# Fitting an antibody to the helical face of an IFT122 protein

A leucine sits on one of this target's helices, a greasy spot with acidic residues to either side along the chain. It belongs to an IFT122 second beta-propeller domain-containing protein from Dinophyceae, the dinoflagellates, and the sequence here may be just one domain of that protein. The binder was an antibody Fv, made of a heavy and a light variable domain.

Target sequence: MLAYSGSNMLCIKTGNFPPHMQKLQGFVVGFKGSKIFCLHYISMQTIDVPQSASLYRYMEKKDFETAYRVGCLGVTEADWRLLALDALQNLRFDIARKAFIRIRDVRYIDLLNRITQQYGHKASLTHDEEMLVTAQVLAFQGKYGEAAQHYGRARAFHAAVEM

Starting antibody: VH: EVKLVESGPELKKPGETVKISCKASGFTSTFSLTNWVKQAPGKGLKWMGWIFVRLGILTYADDFKGRFAFSLETSASTAYLQINNLKNEDTATYFCARFDLYLGLTPYWGQGTTLTVSS VL: DIVMTQAPATLSVTPGDRVSLSCRASQSISSGLYWYQQKSHESPRLLLKYASNLDSGIPSRFSGSGSGSDFTLTINSVEPEDVGMYYCQNLYSADYTFGGGTKLEIK

Structure prediction before any mutation:
């Protein structure tokens, strides 16, 4: 992250994304993490600039590794939850688990531990296995009708009946 | 032009069902959260929950777990709030608000839908 | 759920006054707080993002401060058109809860 000021503008450059620009009275004198220290006349101010926009841009590209690293620079609990859910939907259990740990969501951490125990020894999941994991997540989320559909597609009628 | 348009006013009786729509136009991304917000007459804003437009993932506030359901049209351009088994206390204005995640959680608000529930 | 508490409930002022509205979160929300103005029969209007970032088109007499659990919206010189309700909203957690609101009125 680079932060600088000129012409009453704060500019923040993160990676290859377009700079974040906002109005600033004074000039940048330093930064640490997501905090920008600004001097105006004789006063020191701190501006907190979360990396949320950058996070979502990496999520759109399905670059969950980089999204996770951006999150570690400073994002909100809500941002972590959305990363976790998007990663989970894309079967990125490692990133989803790390993100849920950041927000201490014990229910989802337990779910991901169970999924990892069931499938963690595999390099990849078959189509049927992907449908079963998706159904497991949907049932966990209370979407029982959709979960049943995915159990049916995976030819796991036994699992669908138990819901 | 980015814009949310909600469906028109509703007059209902207790026990009935209502479905309020929120149509989005001018949005270029599904990385957004469509929120529903209740405001009873003379009362403050009460957050009901959101739906993540890209994935259809839902969060309901505790007070709205039950008779309330959020959904999306297949194209994801329209969000719905359905209220089953209507009660007199459901009389309120219901807002949709779509938070654009790419624009730093910038909210765009619908104009509100007035629901009146009376016997 | 994070509870957002606003004070005072009603604030009666004279045009030109400098006023401050308080919002307290039941636990730390870092800077994840938005401020809104709502006039009668209208949708909420965003004033500030992330506690202190003024939204485009909002007059500079509005400013915000705070981090963690205590936040303040300041109107440096109140104008008659500032009458209305003011709400804070938590966006740090997945539960985007609102405060109860502060009514600003002219004496």

The structures and effects described here are a structural model's predictions, plausible but never checked by experiment. Numbering runs sequentially along each chain and follows no antibody scheme.

The leucine is target L82, and in the starting model heavy L33, F52 and L101 gathered around it. The heavy chain also reached the target helix carrying Y56 and E60, while the light chain lay against target D48, P50 and the stretch from T76 to A78. Each mutant was built on the current lead, the best design up to that point, and compared with it.

## The H2 and L3 loops

Changing L to F at heavy position 55, in CDR-H2, made predicted binding weaker. The leucine had rested against target L85, D86 and Q89, and with phenylalanine the model could not place the antibody with confidence. A rigid ring may fit this stretch of helix less well than a smaller, branched side chain. Leucine stayed.

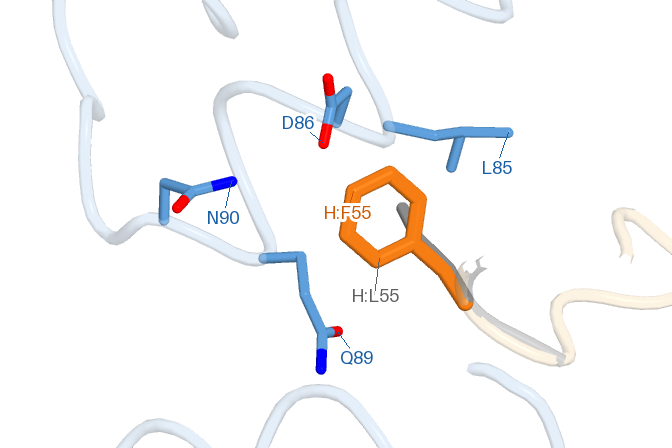
L to F at heavy position 55, overlaid on the earlier design's pose near target L85, D86, Q89 and N90, with the old side chain in gray, the new one in orange and target residues in blue. Dashes in these pictures mark polar contacts in a single prediction; the discussion ignores those that don't recur across predictions.

Y to D at light position 92, in CDR-L3, gave a predicted loss. The tyrosine had lain against target T76 and E77, with its backbone hydrogen-bonded to the backbone of E77 and A78. The mutant had no reliable pose to inspect, but a negative charge beside E77 is a plausible cause. The change was dropped.

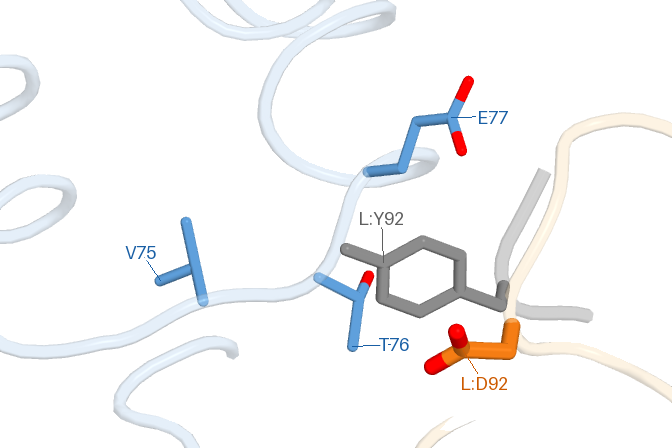
Y to D at light position 92, beside target V75, T76 and E77.

## Around the helix carrying Y56 and E60

With Y to A at heavy position 102, in CDR-H3, predicted binding was stronger. The tyrosine had covered target Y56, R57 and E60 and hydrogen-bonded to E60. Alanine gave all that up, but its backbone formed a hydrogen bond to R57, and heavy S29 took over as E60's partner. Removing the ring may have let the loops settle more comfortably against the helix. This mutant became the current lead.

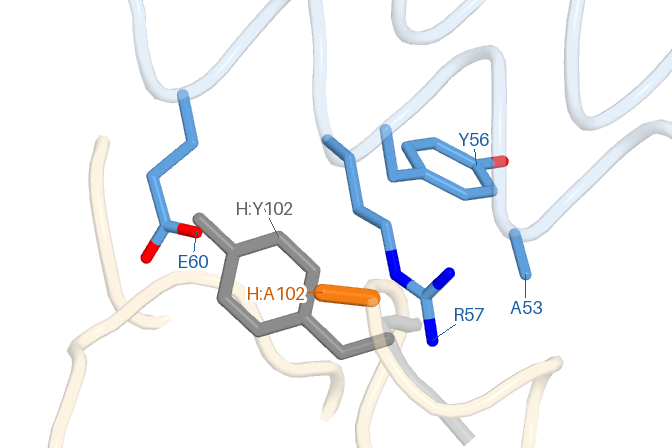
Y to A at heavy position 102, with target A53, Y56, R57 and E60.

L to T at light position 91, in CDR-L3, left predicted binding about where it was. The leucine had only grazed target T76 and A78, and threonine made no lasting contact, so little seems to have been at stake. Heavy W50 picked up a contact with L82 and heavy L55 with D86, but the lead did not change.

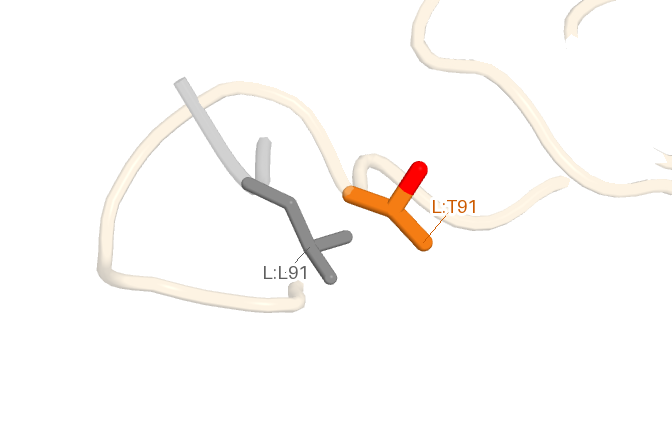
L to T at light position 91, with no target residue near enough to draw.

A change of G to F at heavy position 104, in CDR-H3, weakened predicted binding. Glycine had merely brushed target A53, whereas phenylalanine pressed against both A53 and H20, and heavy L55 gained contact with D86. These additions do not explain the loss. Glycine permits backbone shapes that other residues resist, and the loop may need one of them. It was retained.

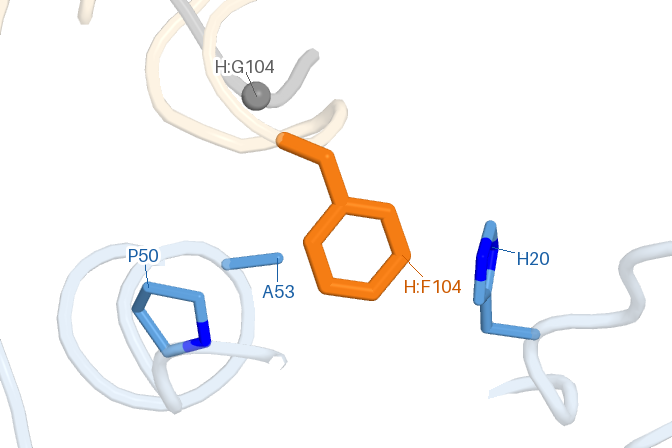
G to F at heavy position 104, near target H20, P50 and A53.

F to Y at heavy position 31, in CDR-H1, brought a predicted gain. Phenylalanine had been touching target Y56, M59 and E60. Tyrosine kept M59 and E60, let go of Y56 and reached D86 with a hydrogen bond. Its hydroxyl probably suits a spot where a nonpolar surface borders a carboxylate.

Heavy L55 also gained contact with D86, while heavy L33 and L101 slipped off L82 and light Y92 lost its backbone bond to E77. The tyrosine was carried forward.

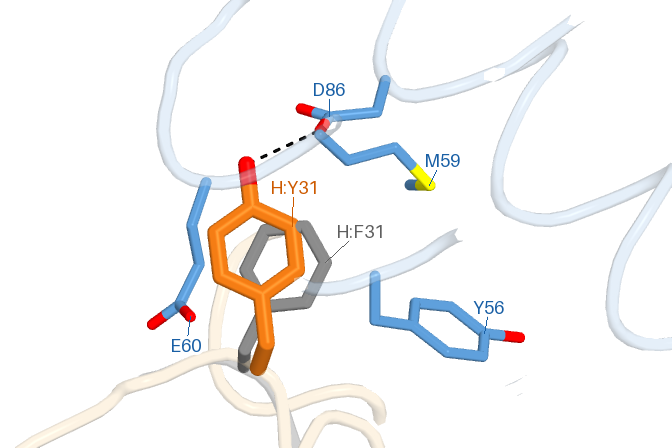
F to Y at heavy position 31, among target Y56, M59, E60 and D86.

## Near D86 and along T76 to A78

One mutant combined R to K at heavy position 54, in CDR-H2, with Y to F at light position 96, in CDR-L3, and its predicted binding was stronger. The arginine had formed a salt bridge with target D86 while sitting near the positive K62. Lysine lost the bridge and remained near K62. On the light chain, phenylalanine settled against target A78, a small nonpolar surface, where tyrosine had held no stable contact.

Heavy L33 and L101 returned to L82, and heavy L55 traded its D86 contact for a backbone hydrogen bond to K143. Neither change was tested alone, so the credit cannot be divided. Both entered the lead.

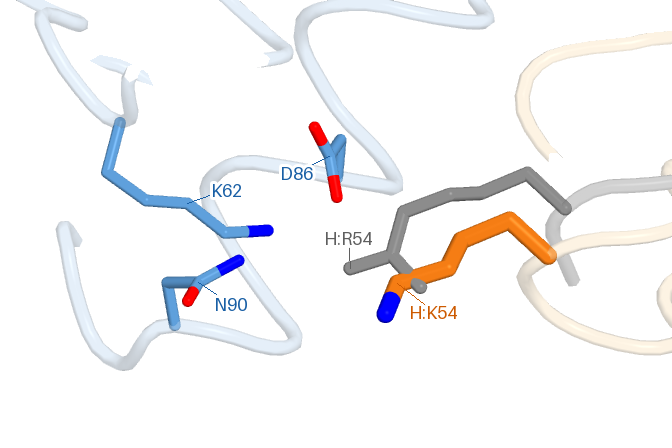
R to K at heavy position 54, with target K62, D86 and N90.

Y to T at light position 92 made no real difference to predicted binding. The tyrosine's packing on target T76 and E77 disappeared, along with the backbone bonds to E77 and A78. The heavy chain shifted too: L33 and L101 left L82, I57 moved onto it, and L55 exchanged K143 for D86. The interface apparently could manage without the light-chain contacts at this spot. The lead kept its tyrosine.

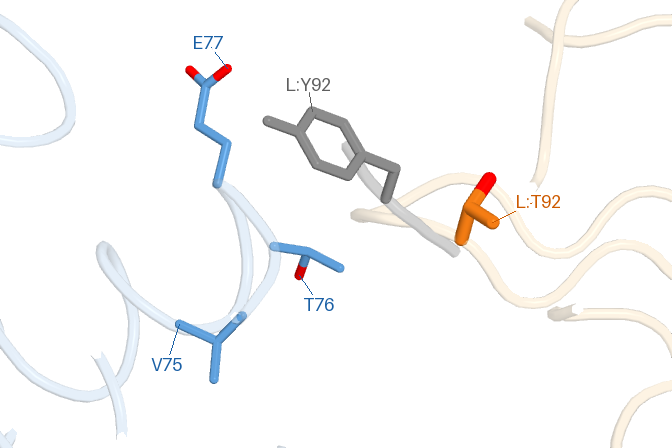
Y to T at light position 92, next to target V75, T76 and E77.

Predicted binding fell with K to W at heavy position 54. Tryptophan removed the positive charge near target K62 and added a hydrogen bond to D86, both of which look helpful, so the contacts leave the result unexplained. A bulky ring may be a poor fit in these charged surroundings. Lysine remained.

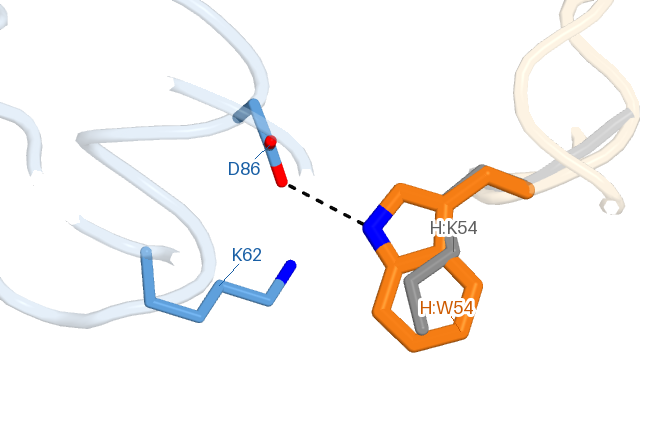
K to W at heavy position 54, near target K62 and D86.

For Y to Q at light position 92, predicted binding was essentially unchanged. Glutamine kept the contact with target T76 and the backbone bonds to E77 and A78, losing only the packing on E77. Taken with threonine, this suggests that the ring was dispensable and that aspartate's trouble was its charge. Glutamine was not adopted.

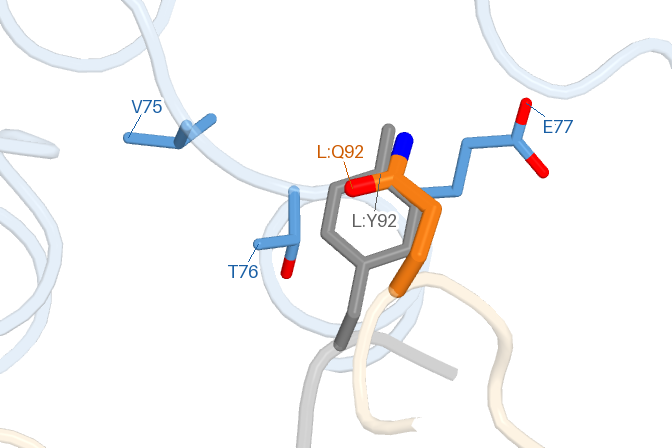
Y to Q at light position 92, alongside target V75, T76 and E77.

## The heavy loops over the two helices

D to E at heavy position 100, in CDR-H3, produced a predicted gain. Neither residue held a lasting contact with the target. However, heavy L105 now leaned on target Y56, and heavy L55 regained D86. The effect was presumably indirect, with the longer side chain adjusting how the loop sat. This became the current lead.

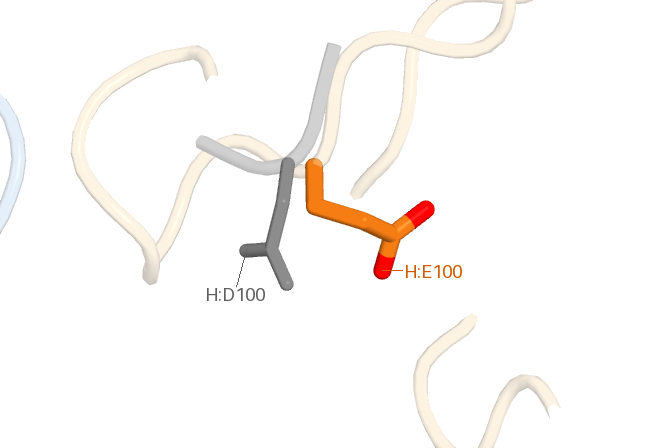
D to E at heavy position 100, where no target residue lies close enough to be shown.

When the change was L to R at heavy position 55, predicted binding weakened. Arginine formed a salt bridge with target D86 and kept Q89, and heavy Y31 gained a hydrogen bond to the backbone of M59. But the leucine's packing on L85 and its backbone bond to K143 were gone. Since phenylalanine also fared worse, the position seems to reward leucine's particular nonpolar shape. The lead stood.

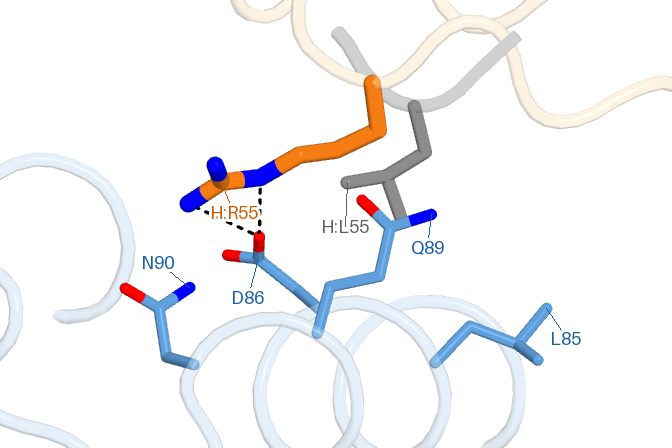
L to R at heavy position 55, against target L85, D86, Q89 and N90.

Pairing L to A at heavy position 101 with Y to V at light position 92 led to a large predicted loss. Heavy L101 had spanned target Y56 and L82, and alanine reached only Y56. Valine barely reached A78, giving up the tyrosine's packing and backbone bonds, and heavy A102 lost its bond to R57.

The earlier tolerance of threonine, which is shaped much like valine, casts suspicion on the shortened heavy side chain. That remains an inference, because neither change was tried separately. Both were discarded.

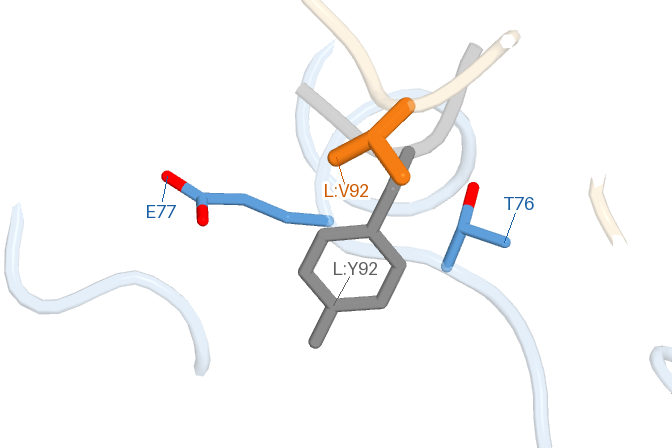
Y to V at light position 92, by target T76 and E77.

S to A at heavy position 29, in CDR-H1, resulted in weaker predicted binding. Serine had hydrogen-bonded to target E60, and alanine, lacking the hydroxyl, only skimmed it. Heavy L55 also lost D86, though heavy Y31 gained a bond to the backbone of M59. The carboxylate of E60 likely benefits from a polar partner, and serine was kept.

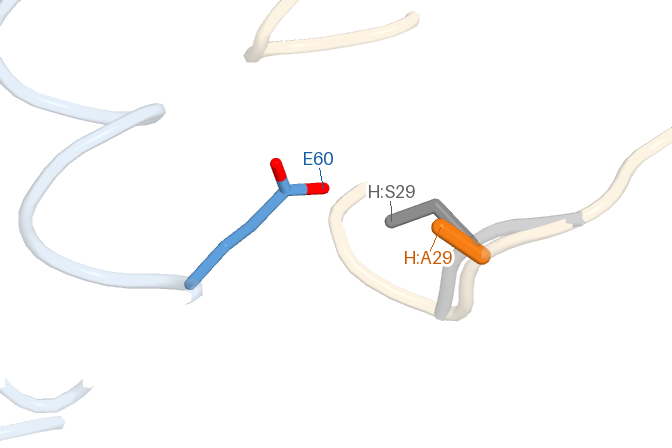
S to A at heavy position 29, facing target E60.

## Beside Y56 and E77

L to I at heavy position 105, in CDR-H3, was neutral for predicted binding. Leucine had touched target Y56, and isoleucine extended that to S52 and A53. Heavy A102 also met Y56, and heavy Y31 bonded to the backbone of M59. Either nonpolar side chain seemed adequate, and the broader contact did not displace the lead.

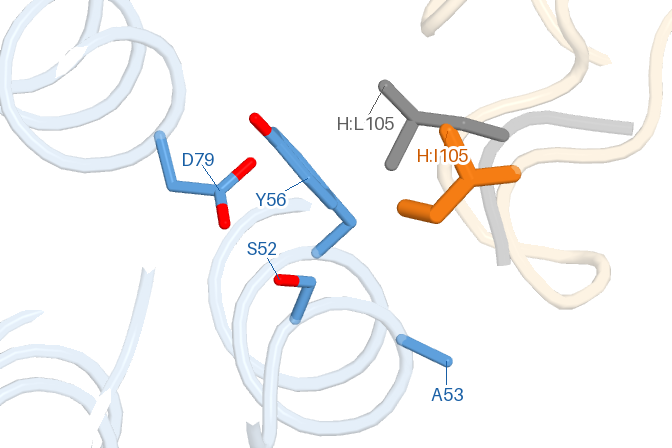
L to I at heavy position 105, with target S52, A53, Y56 and D79.

L to F at heavy position 105 together with S to R at light position 93, in CDR-L3, left predicted binding much the same. Phenylalanine rested on target Y56 as leucine had. Arginine lay against E77 and formed a salt bridge with it, where serine had only grazed A78. Heavy A102 and Y31 made the same additions as in the isoleucine mutant, while heavy L55 lost D86. The two changes may each have been neutral or may have offset one another, and neither was kept.

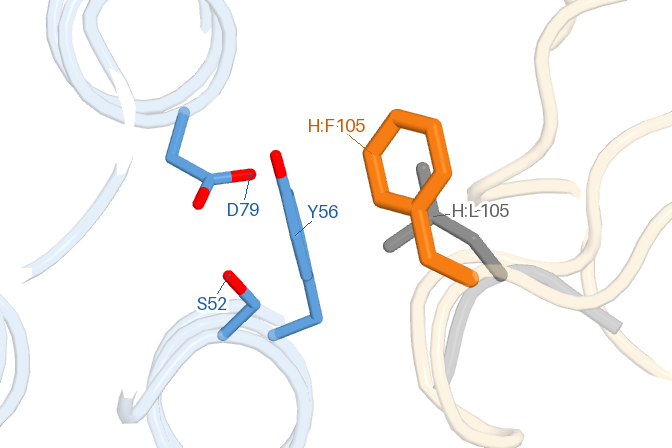
L to F at heavy position 105, near target S52, Y56 and D79.

## The whole interface

The best design overall was the lead established by D to E at heavy position 100. It also carried Y31, K54 and A102 on the heavy chain and F96 on the light chain. Its predicted binding was far stronger than that of the starting antibody, and its interface was modelled with confidence.

Best design: VH: EVKLVESGPELKKPGETVKISCKASGFTSTYSLTNWVKQAPGKGLKWMGWIFVKLGILTYADDFKGRFAFSLETSASTAYLQINNLKNEDTATYFCARFELALGLTPYWGQGTTLTVSS VL: DIVMTQAPATLSVTPGDRVSLSCRASQSISSGLYWYQQKSHESPRLLLKYASNLDSGIPSRFSGSGSGSDFTLTINSVEPEDVGMYYCQNLYSADFTFGGGTKLEIK

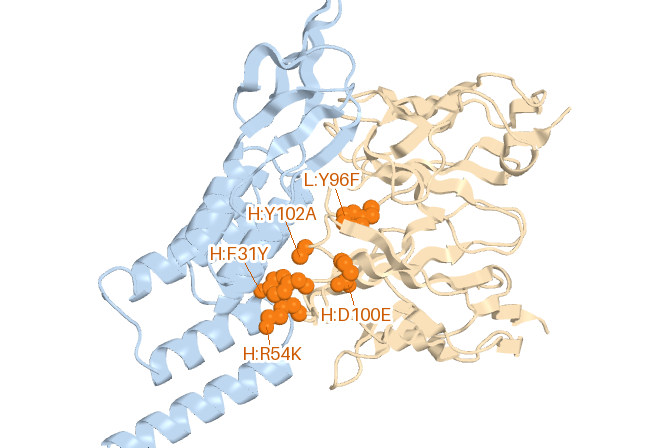
The final complex, with the target in pale blue, the antibody in pale orange and side chains that differ from the start as orange spheres.

The predictions favored a nonpolar core with well-placed polar groups at its rim. Heavy L33, W50, F52 and L101 surrounded target L82, heavy L55 and I57 covered L85, and heavy L101 and L105 met Y56. Leucine was the preferred residue at heavy 55 and looked worth preserving at heavy 101, while heavy 105 accepted isoleucine too.

At the acidic rim, the model favored hydroxyls: heavy S29 for target E60 and heavy Y31 for D86. In CDR-H3 it preferred small residues at 102 and 104, and glutamate over aspartate at 100. On the light chain, F96 rested on target A78, and position 92 accepted tyrosine, glutamine or threonine. Light S30, S31, Y50, S52 and the framework residue S67 met target D48, P50 and Q22, though none of them was varied.

The changes to avoid, by these predictions, were large rings at heavy 54, 55, 102 and 104, arginine at heavy 55, and a negative charge at light 92 beside target E77. An added salt bridge or a wider patch of contact was not enough to secure a predicted gain.